Varying a minibinder against a nucleotidyl transferase domain protein

The target was a polymerase nucleotidyl transferase domain-containing protein from Clostridiaceae, possibly just one domain of it. Its site combined a helical surface of acidic and hydrophobic residues with neighboring strands, loops and a further helix.

Target sequence: MKLLNDLKLNKIDNLISLAVFGSYGTKYWREGNSDIDILVLIIKRYDIMDEINLEEIILPILKKFFNYENIHLTFLNMSDYDNRLAKQYLDSKNKLIIDEFKEIDFRLYVNKYLRENEWLIRKTREDSKLLEDINGSRL

Starting minibinder, 91 residues long: SPREELLKIMTRAYLRRMQRRVKKLKKLRAKRDAGEITPDEEAHMQLYREQLLEAYESFVRFLAKNRVELSEKDQREYIEIKANYEAFKKQ

Predicted starting complex, target first:
């Protein structure tokens, strides 16, 4: 298993950090079949070209670093602190942090969002589970 | 010309991004059809669908604005991507 913190990556405009998510580094990951899923945290996204241009730079570097072809990049920006994937970013144990101050700010925003909305998030999950149970018992 | 070369590079970058999203979506759909998809993977599938749709629509605007004529190879790839765009748009 490769750790992103071992990657020597020059500063790239707009790039805050990289974080492994998904199955890589777990028992569920299958070489050859599974992707290496990586969250790319950026400062700002004006349009899709911000992502495309950065992907074209970073993806070849990552393919060489992991010696693996099936790498999938998913983008988050500083405004995405309430995105479902923001918690997966927070929980990732395999990161490369490039802009430390902005990365810290993002984590603070995510944690604040999760604390302030914990009741609603828990209630929504409980209601969804209840609906799944009701549907399953209809047989 | 420098402009023509830049447009060619951008065309290839768009096609690669859309192809990566189609490939990922097909893998996840196969897992879903087999009853093996996790809730996280299902959420990722919706995100990747949105990314494919956005990339496709941006690409069509890019082609029209710059009057890009696709090479024979790029046209074949575009046709396949368009078919997948239409299929995933309905989901």
């Amino acid at each position: 298993m490769k750790l992103l913190n071992d990657l020597k990556l020059n500063k790239i405009d707009n790039l805050i950090s990289l974080a492994v998510f998904g199955s890589y580094g777990t028992k569920y990951w299958r070489e050859g079949n599974s992707d290496i899923d990586i969250l790319v945290l950026i400062i700002k996204r004006y349009d899709i070209m911000d992502e495309i241009n950065l992907e074209e730079i970073i993806l070849p570097i990552l393919k060489k670093f992991f010696n693996y072809e099936n790498i999938h990049l998913t983008f988050l920006n500083m405004s995405d602190y309430d995105n479902r994937l923001a918690k997966q970013y927070l929980d990732s144990k395999n990161k490369l942090i490039i802009d430390e101050f902005k990365e810290i700010d993002f984590r603070l925003y995510v944690n604040k969002y999760l604390r302030e909305n914990e009741w609603l998030i828990r209630k929504t999950r409980e209601d969804s589970k209840l609906l799944e149970d009701i549907n399953g018992s209809r047989l | 010309s420098p402009r023509e070369e830049l447009l060619k590079i951008m065309t290839r970058a768009y096609l690669r991004r859309m192809q990566r999203r189609v490939k990922k979506l097909k893998k996840l759909r196969a897992k879903r059809d087999a009853g093996e998809i996790t809730p996280d993977e299902e959420a990722h599938m919706q995100l990747y669908r949105e990314q494919l749709l956005e990339a496709y629509e941006s690409f069509v605007r890019f082609l029209a604005k710059n009057r890009v004529e696709l090479s024979e190879k790029d046209q074949r790839e575009y046709i396949e991507i368009k078919a997948n765009y239409e299929a995933f748009k309905k989901q």

Every structure and outcome here was computed, and none was measured in an assay. Each candidate was compared with the parent sequence, meaning the best design up to that point.

With A13S installed, the binder was predicted to be about equivalent to the starting design. Alanine in the binder's first helix rested against target E56, and serine did the same, so the added hydroxyl seemed to offer little. Binder L47 lost its contact with target L85. The substitution was not kept.

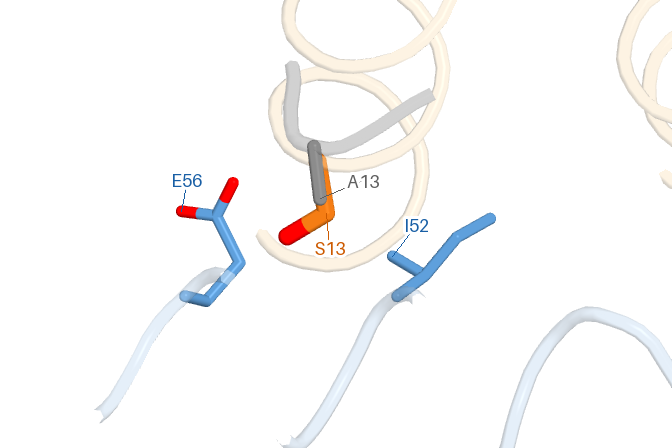
A13S near target I52 and E56, with the old side chain gray, the new one orange and target residues blue. Here and below, any dashes link polar atoms that lie close in one sampled model; only those that persist from model to model count as bonds in the text.

Following R20W+H44L, the binder was expected to hold the target far less tightly. In the first helix, R20 had formed salt bridges with target E55 and E56 and touched L59, whereas tryptophan lay against target D35, N70 and H72. In the second helix, leucine kept H44's contact with target L85 but lost F21 and a hydrogen bond to Q88. Binder R21 also lost its salt bridge to target E55. Giving up these polar partners probably hurt, though neither substitution could be blamed alone. Both were dropped.

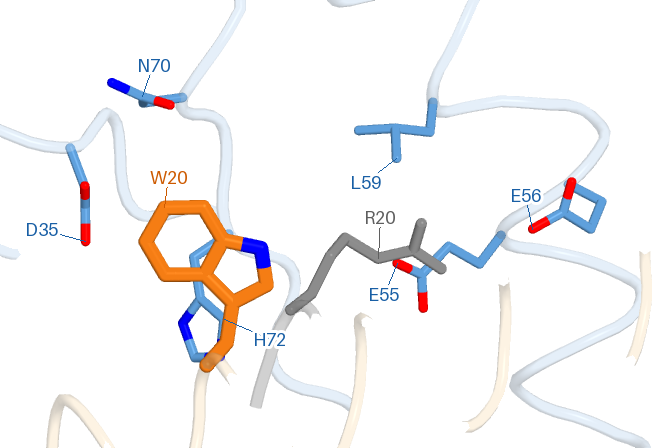
R20W with target D35, E55, E56, L59, N70 and H72.

Upon R17F, the complex was predicted to form more readily. This first-helix arginine had touched target I48 and I52 and paired with E51 and E55. Phenylalanine gave up the salt bridges and packed against all four, suggesting that the isoleucines and the carbon stems of the glutamates suited a broad, nonpolar ring. Binder H44 and Y48 also gained hydrogen bonds to the target strand at T74 and L73. This candidate became the parent sequence.

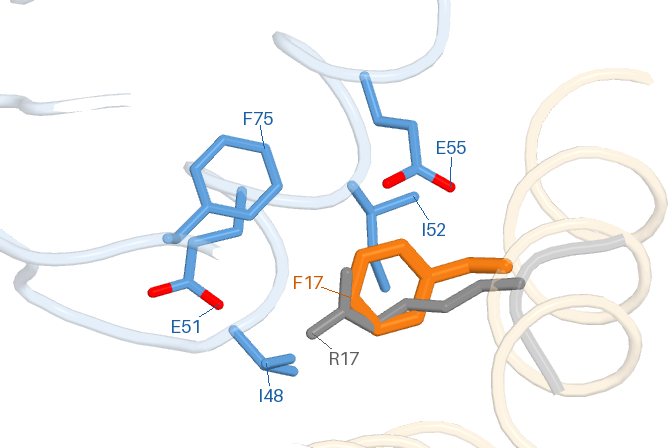
R17F with target I48, E51, I52, E55 and F75.

The modeling suggested that F17E greatly loosened binding relative to the parent sequence. No reliable bound arrangement emerged, so there were no new contacts to read. A negative charge beside target E51 and E55 would plausibly be repelled, on top of losing the ring's packing. Binder F17 stayed.

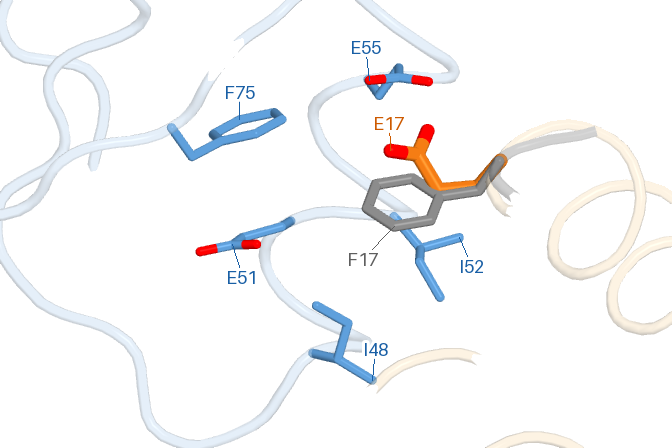
F17E laid onto the parent's pose, with target I48, E51, I52, E55 and F75.

What R16W+K23T did to predicted binding was reduce it. Tryptophan still touched target E56 but could not reproduce R16's salt bridge, while the short threonine lost K23's hydrogen bond to target N70 and found no lasting partner. Either loss along the first helix could have been responsible, and the pair was set aside.

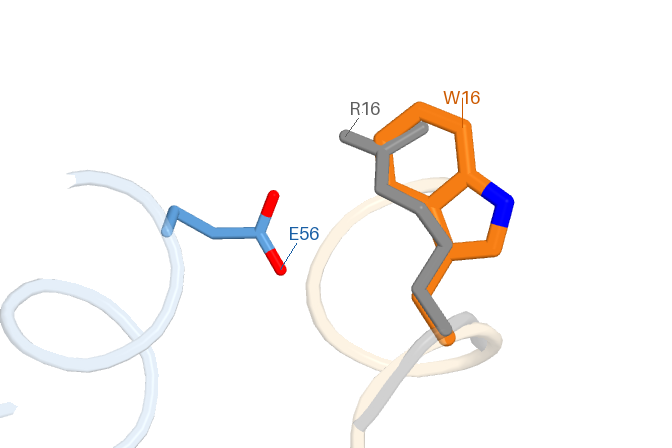
R16W beside target E56.

With D40S in place, the modeled binder proved roughly the equal of its parent. Aspartate in the second helix had met target R84 and Q88, forming a salt bridge with the arginine. Serine only grazed target L85 and Q88, while binder A43 and H44 picked up contacts. The salt bridge appeared dispensable, but the parent sequence stood.

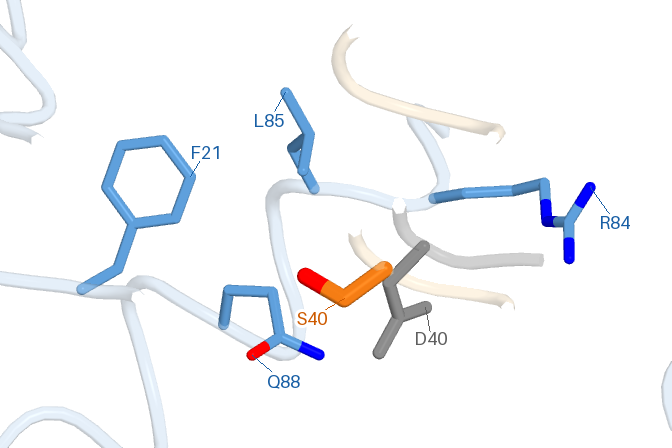
D40S with target F21, R84, L85 and Q88.

Following F17I, the binder was predicted to bind less tightly. Isoleucine kept target I52 and E55 but no longer reached I48 or E51. Nearby, binder R21 switched its salt bridge from target E55 to E51 and lost its hydrogen bond to the L73 backbone. Hydrophobic character alone apparently could not replace the ring's reach, and phenylalanine was retained.

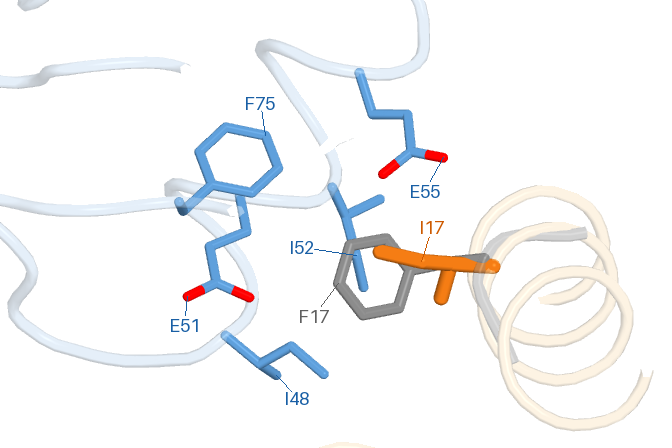
F17I with target I48, E51, I52, E55 and F75.

Upon M10N, the computed complex formed about as readily as before. Methionine in the first helix had only brushed target M49, and asparagine settled against it more fully. This peripheral contact seemed to matter little, so M10 remained in the binder.

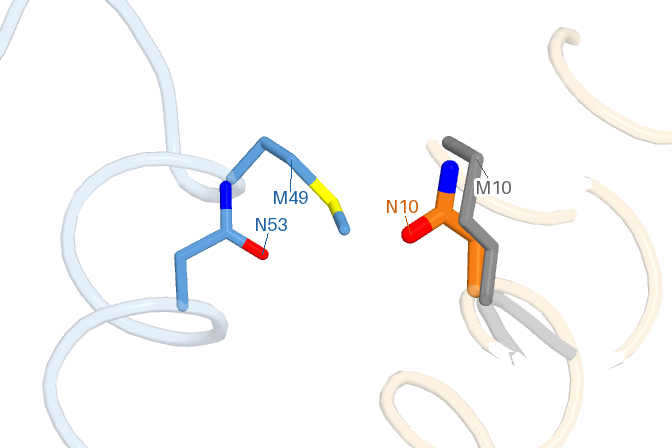
M10N near target M49 and N53.

The modeled complex suggested that F17S loosened binding. Of the ring's target partners, little serine held on to I52 alone, and binder R21 again lost its hydrogen bond to the target L73 backbone. As with isoleucine, incomplete coverage of the patch was the likely cost, and the candidate was discarded.

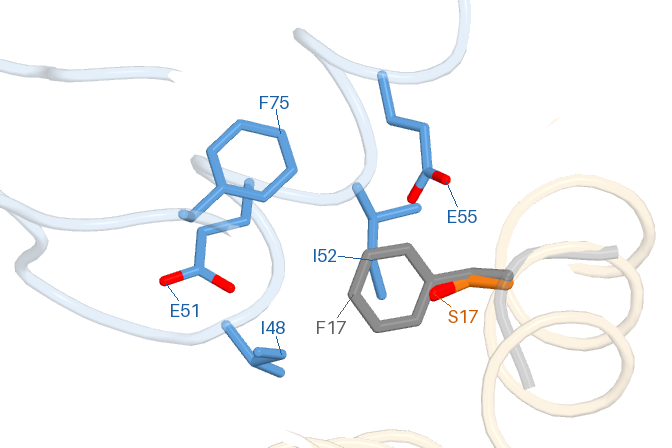
F17S with target I48, E51, I52, E55 and F75.

What H44Q+Y48V did to predicted binding was improve it. Both second-helix positions faced the target's strands. Glutamine preserved histidine's contact with target F21 and hydrogen bond to T74, and added a hydrogen bond to D37. Valine gave up tyrosine's contacts with target L73 and T74, including a backbone hydrogen bond, and sat against H72. Binder Q51 also gained a hydrogen bond to the target F75 backbone. A flexible amide and a smaller neighbor may have let the helix seat better, although their contributions could not be separated. Both joined R17F in the parent sequence.

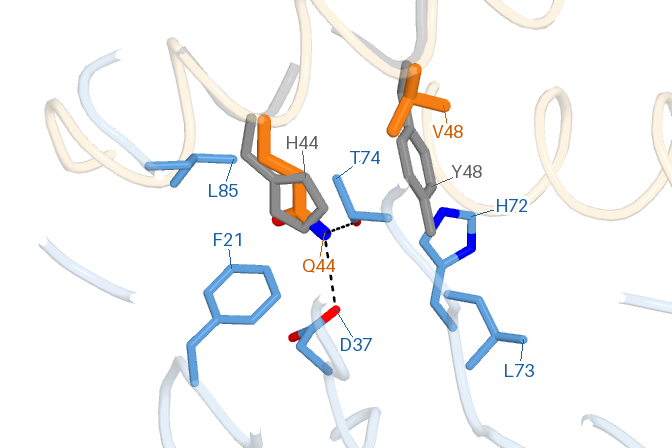
H44Q+Y48V with target F21, D37, H72, L73, T74 and L85.

With P39E installed, the binder was computed to be on a par with the new parent. Proline in the second helix had leaned on target R84, and glutamate added a salt bridge to that contact. Water competes well for charged groups, which may explain the lack of benefit. Proline stayed.

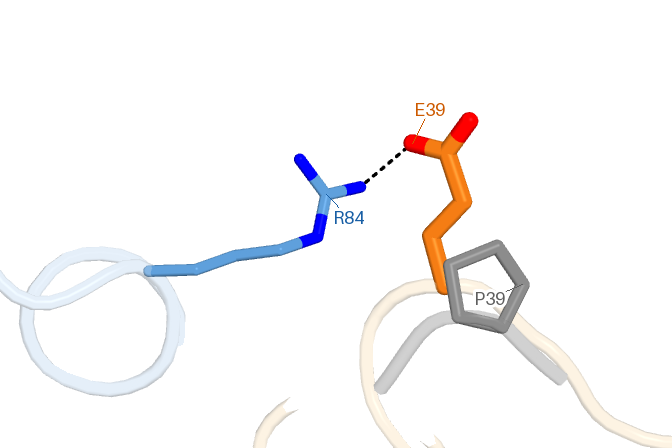
P39E beside target R84.

Following D40M, the binder was expected to bind about as tightly as its parent. Methionine traded aspartate's salt bridge to target R84 and hydrogen bond to Q88 for packing against F21 and Q88. Together with the serine result, this pointed to a tolerant position. The substitution was not carried forward.

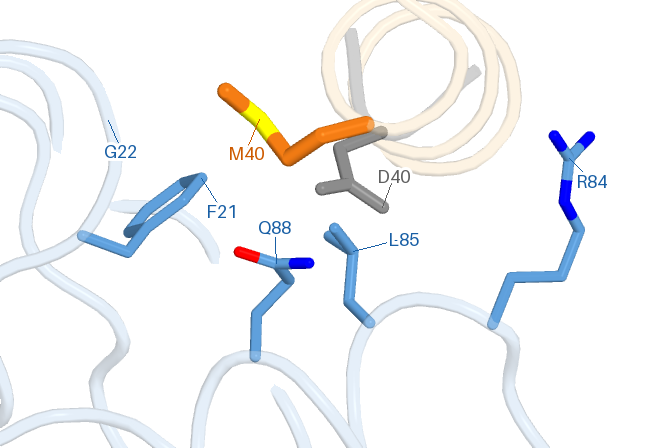
D40M with target F21, G22, R84, L85 and Q88.

Upon Y14F, the complex was predicted to form about as readily. Either ring, projecting from the first helix, lay against target M49 and I52, so the tyrosine hydroxyl appeared unimportant to this hydrophobic contact. The parent sequence was unchanged.

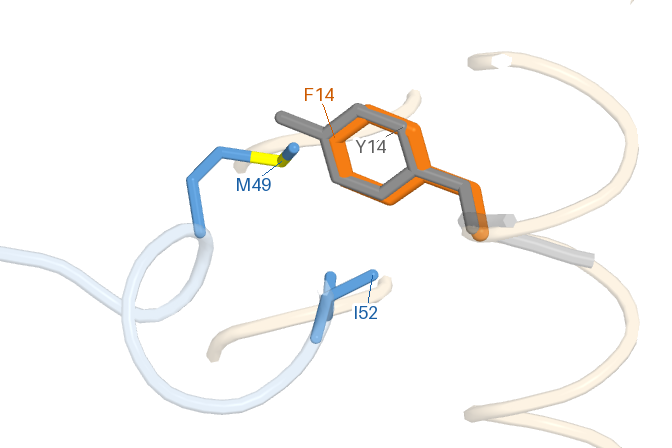
Y14F with target M49 and I52.

The modeled complex suggested that P39E+A87E left binding essentially unchanged. Glutamate at binder position 39 again paired with target R84, while position 87, in the binder's third helix, made no consistent target contact before or after. Neither substitution was kept.

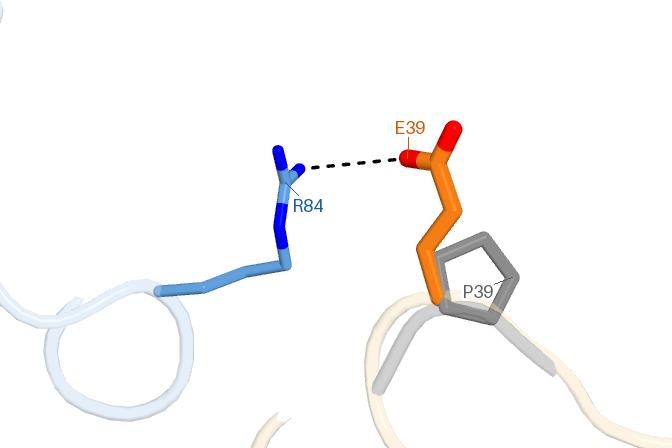
P39E next to target R84.

What P39W did to predicted binding was essentially nothing. Tryptophan kept proline's contact with target R84, added a backbone hydrogen bond to it and reached R125. Meanwhile, binder D40 lost its salt bridge to target R84, and binder E42 came near the similarly charged target E132. Gains and losses may have canceled, or the position may simply have counted for little. The parent sequence stood.

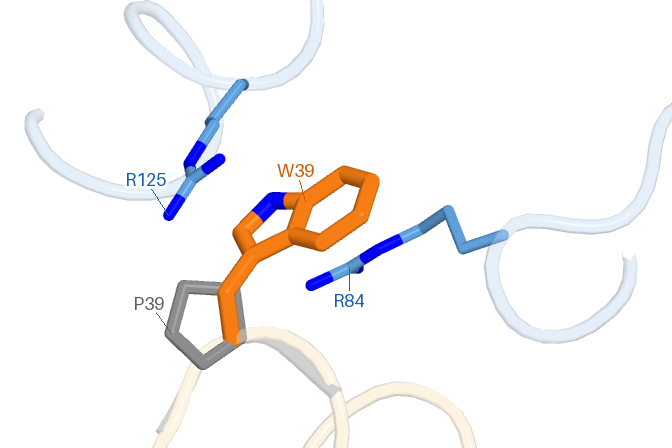
P39W with target R84 and R125, the old binder laid onto the new pose.

With Q51R installed, the design was predicted to be a superior binder. Glutamine in the second helix had touched target I48 and hydrogen-bonded to the F75 backbone. Arginine kept both interactions, packed against target R45 and E51, and formed a salt bridge with E51, the glutamate once paired with binder R17. Binder E54 also gained a hydrogen bond to the target I48 backbone. These additions apparently outweighed placing a positive charge near target R45, and the substitution was kept.

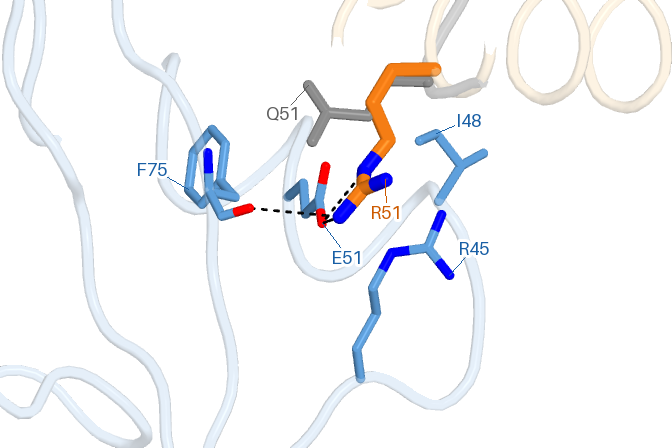
Q51R with target R45, I48, E51 and F75.

The best design overall carried R17F+H44Q+Y48V+Q51R. It was predicted to bind far better than the starting design, and its interface was modeled with confidence.

Final sequence: SPREELLKIMTRAYLRFMQRRVKKLKKLRAKRDAGEITPDEEAQMQLVRERLLEAYESFVRFLAKNRVELSEKDQREYIEIKANYEAFKKQ

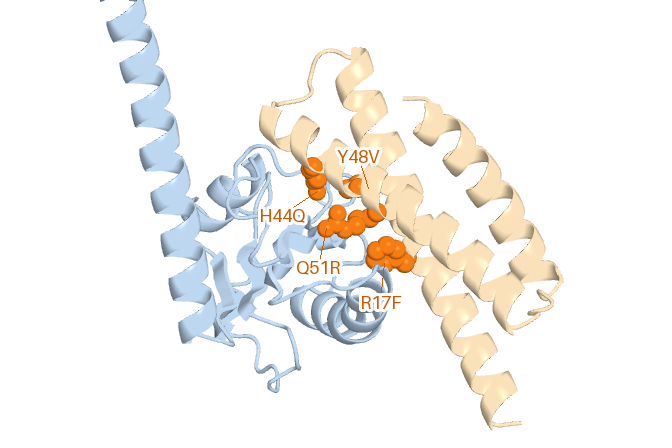
The whole final complex, with the target pale blue, the binder pale orange and side chains that differ from the start as orange spheres.

On the binder's first helix, the predictions favored phenylalanine at position 17, covering target I48, E51, I52 and E55, with a second ring at position 14 against target M49 and I52. Positive side chains ran alongside: binder R16, R20 and R21 paired with the target's E55 and E56 patch, and binder K24 and K27 with its D35 and D37 patch, though none was tested alone.

On the second helix, they favored glutamine at 44 together with valine at 48 against the target's strands, and arginine at 51 reaching target E51 and the F75 backbone. Binder positions 10, 13, 39 and 40 tolerated the substitutions tried without benefiting, even when contacts were added. The choices to avoid for predicted binding were arginine, smaller side chains and above all glutamate at position 17, along with the paired substitutions that replaced salt-bridging R16 or R20 with tryptophan.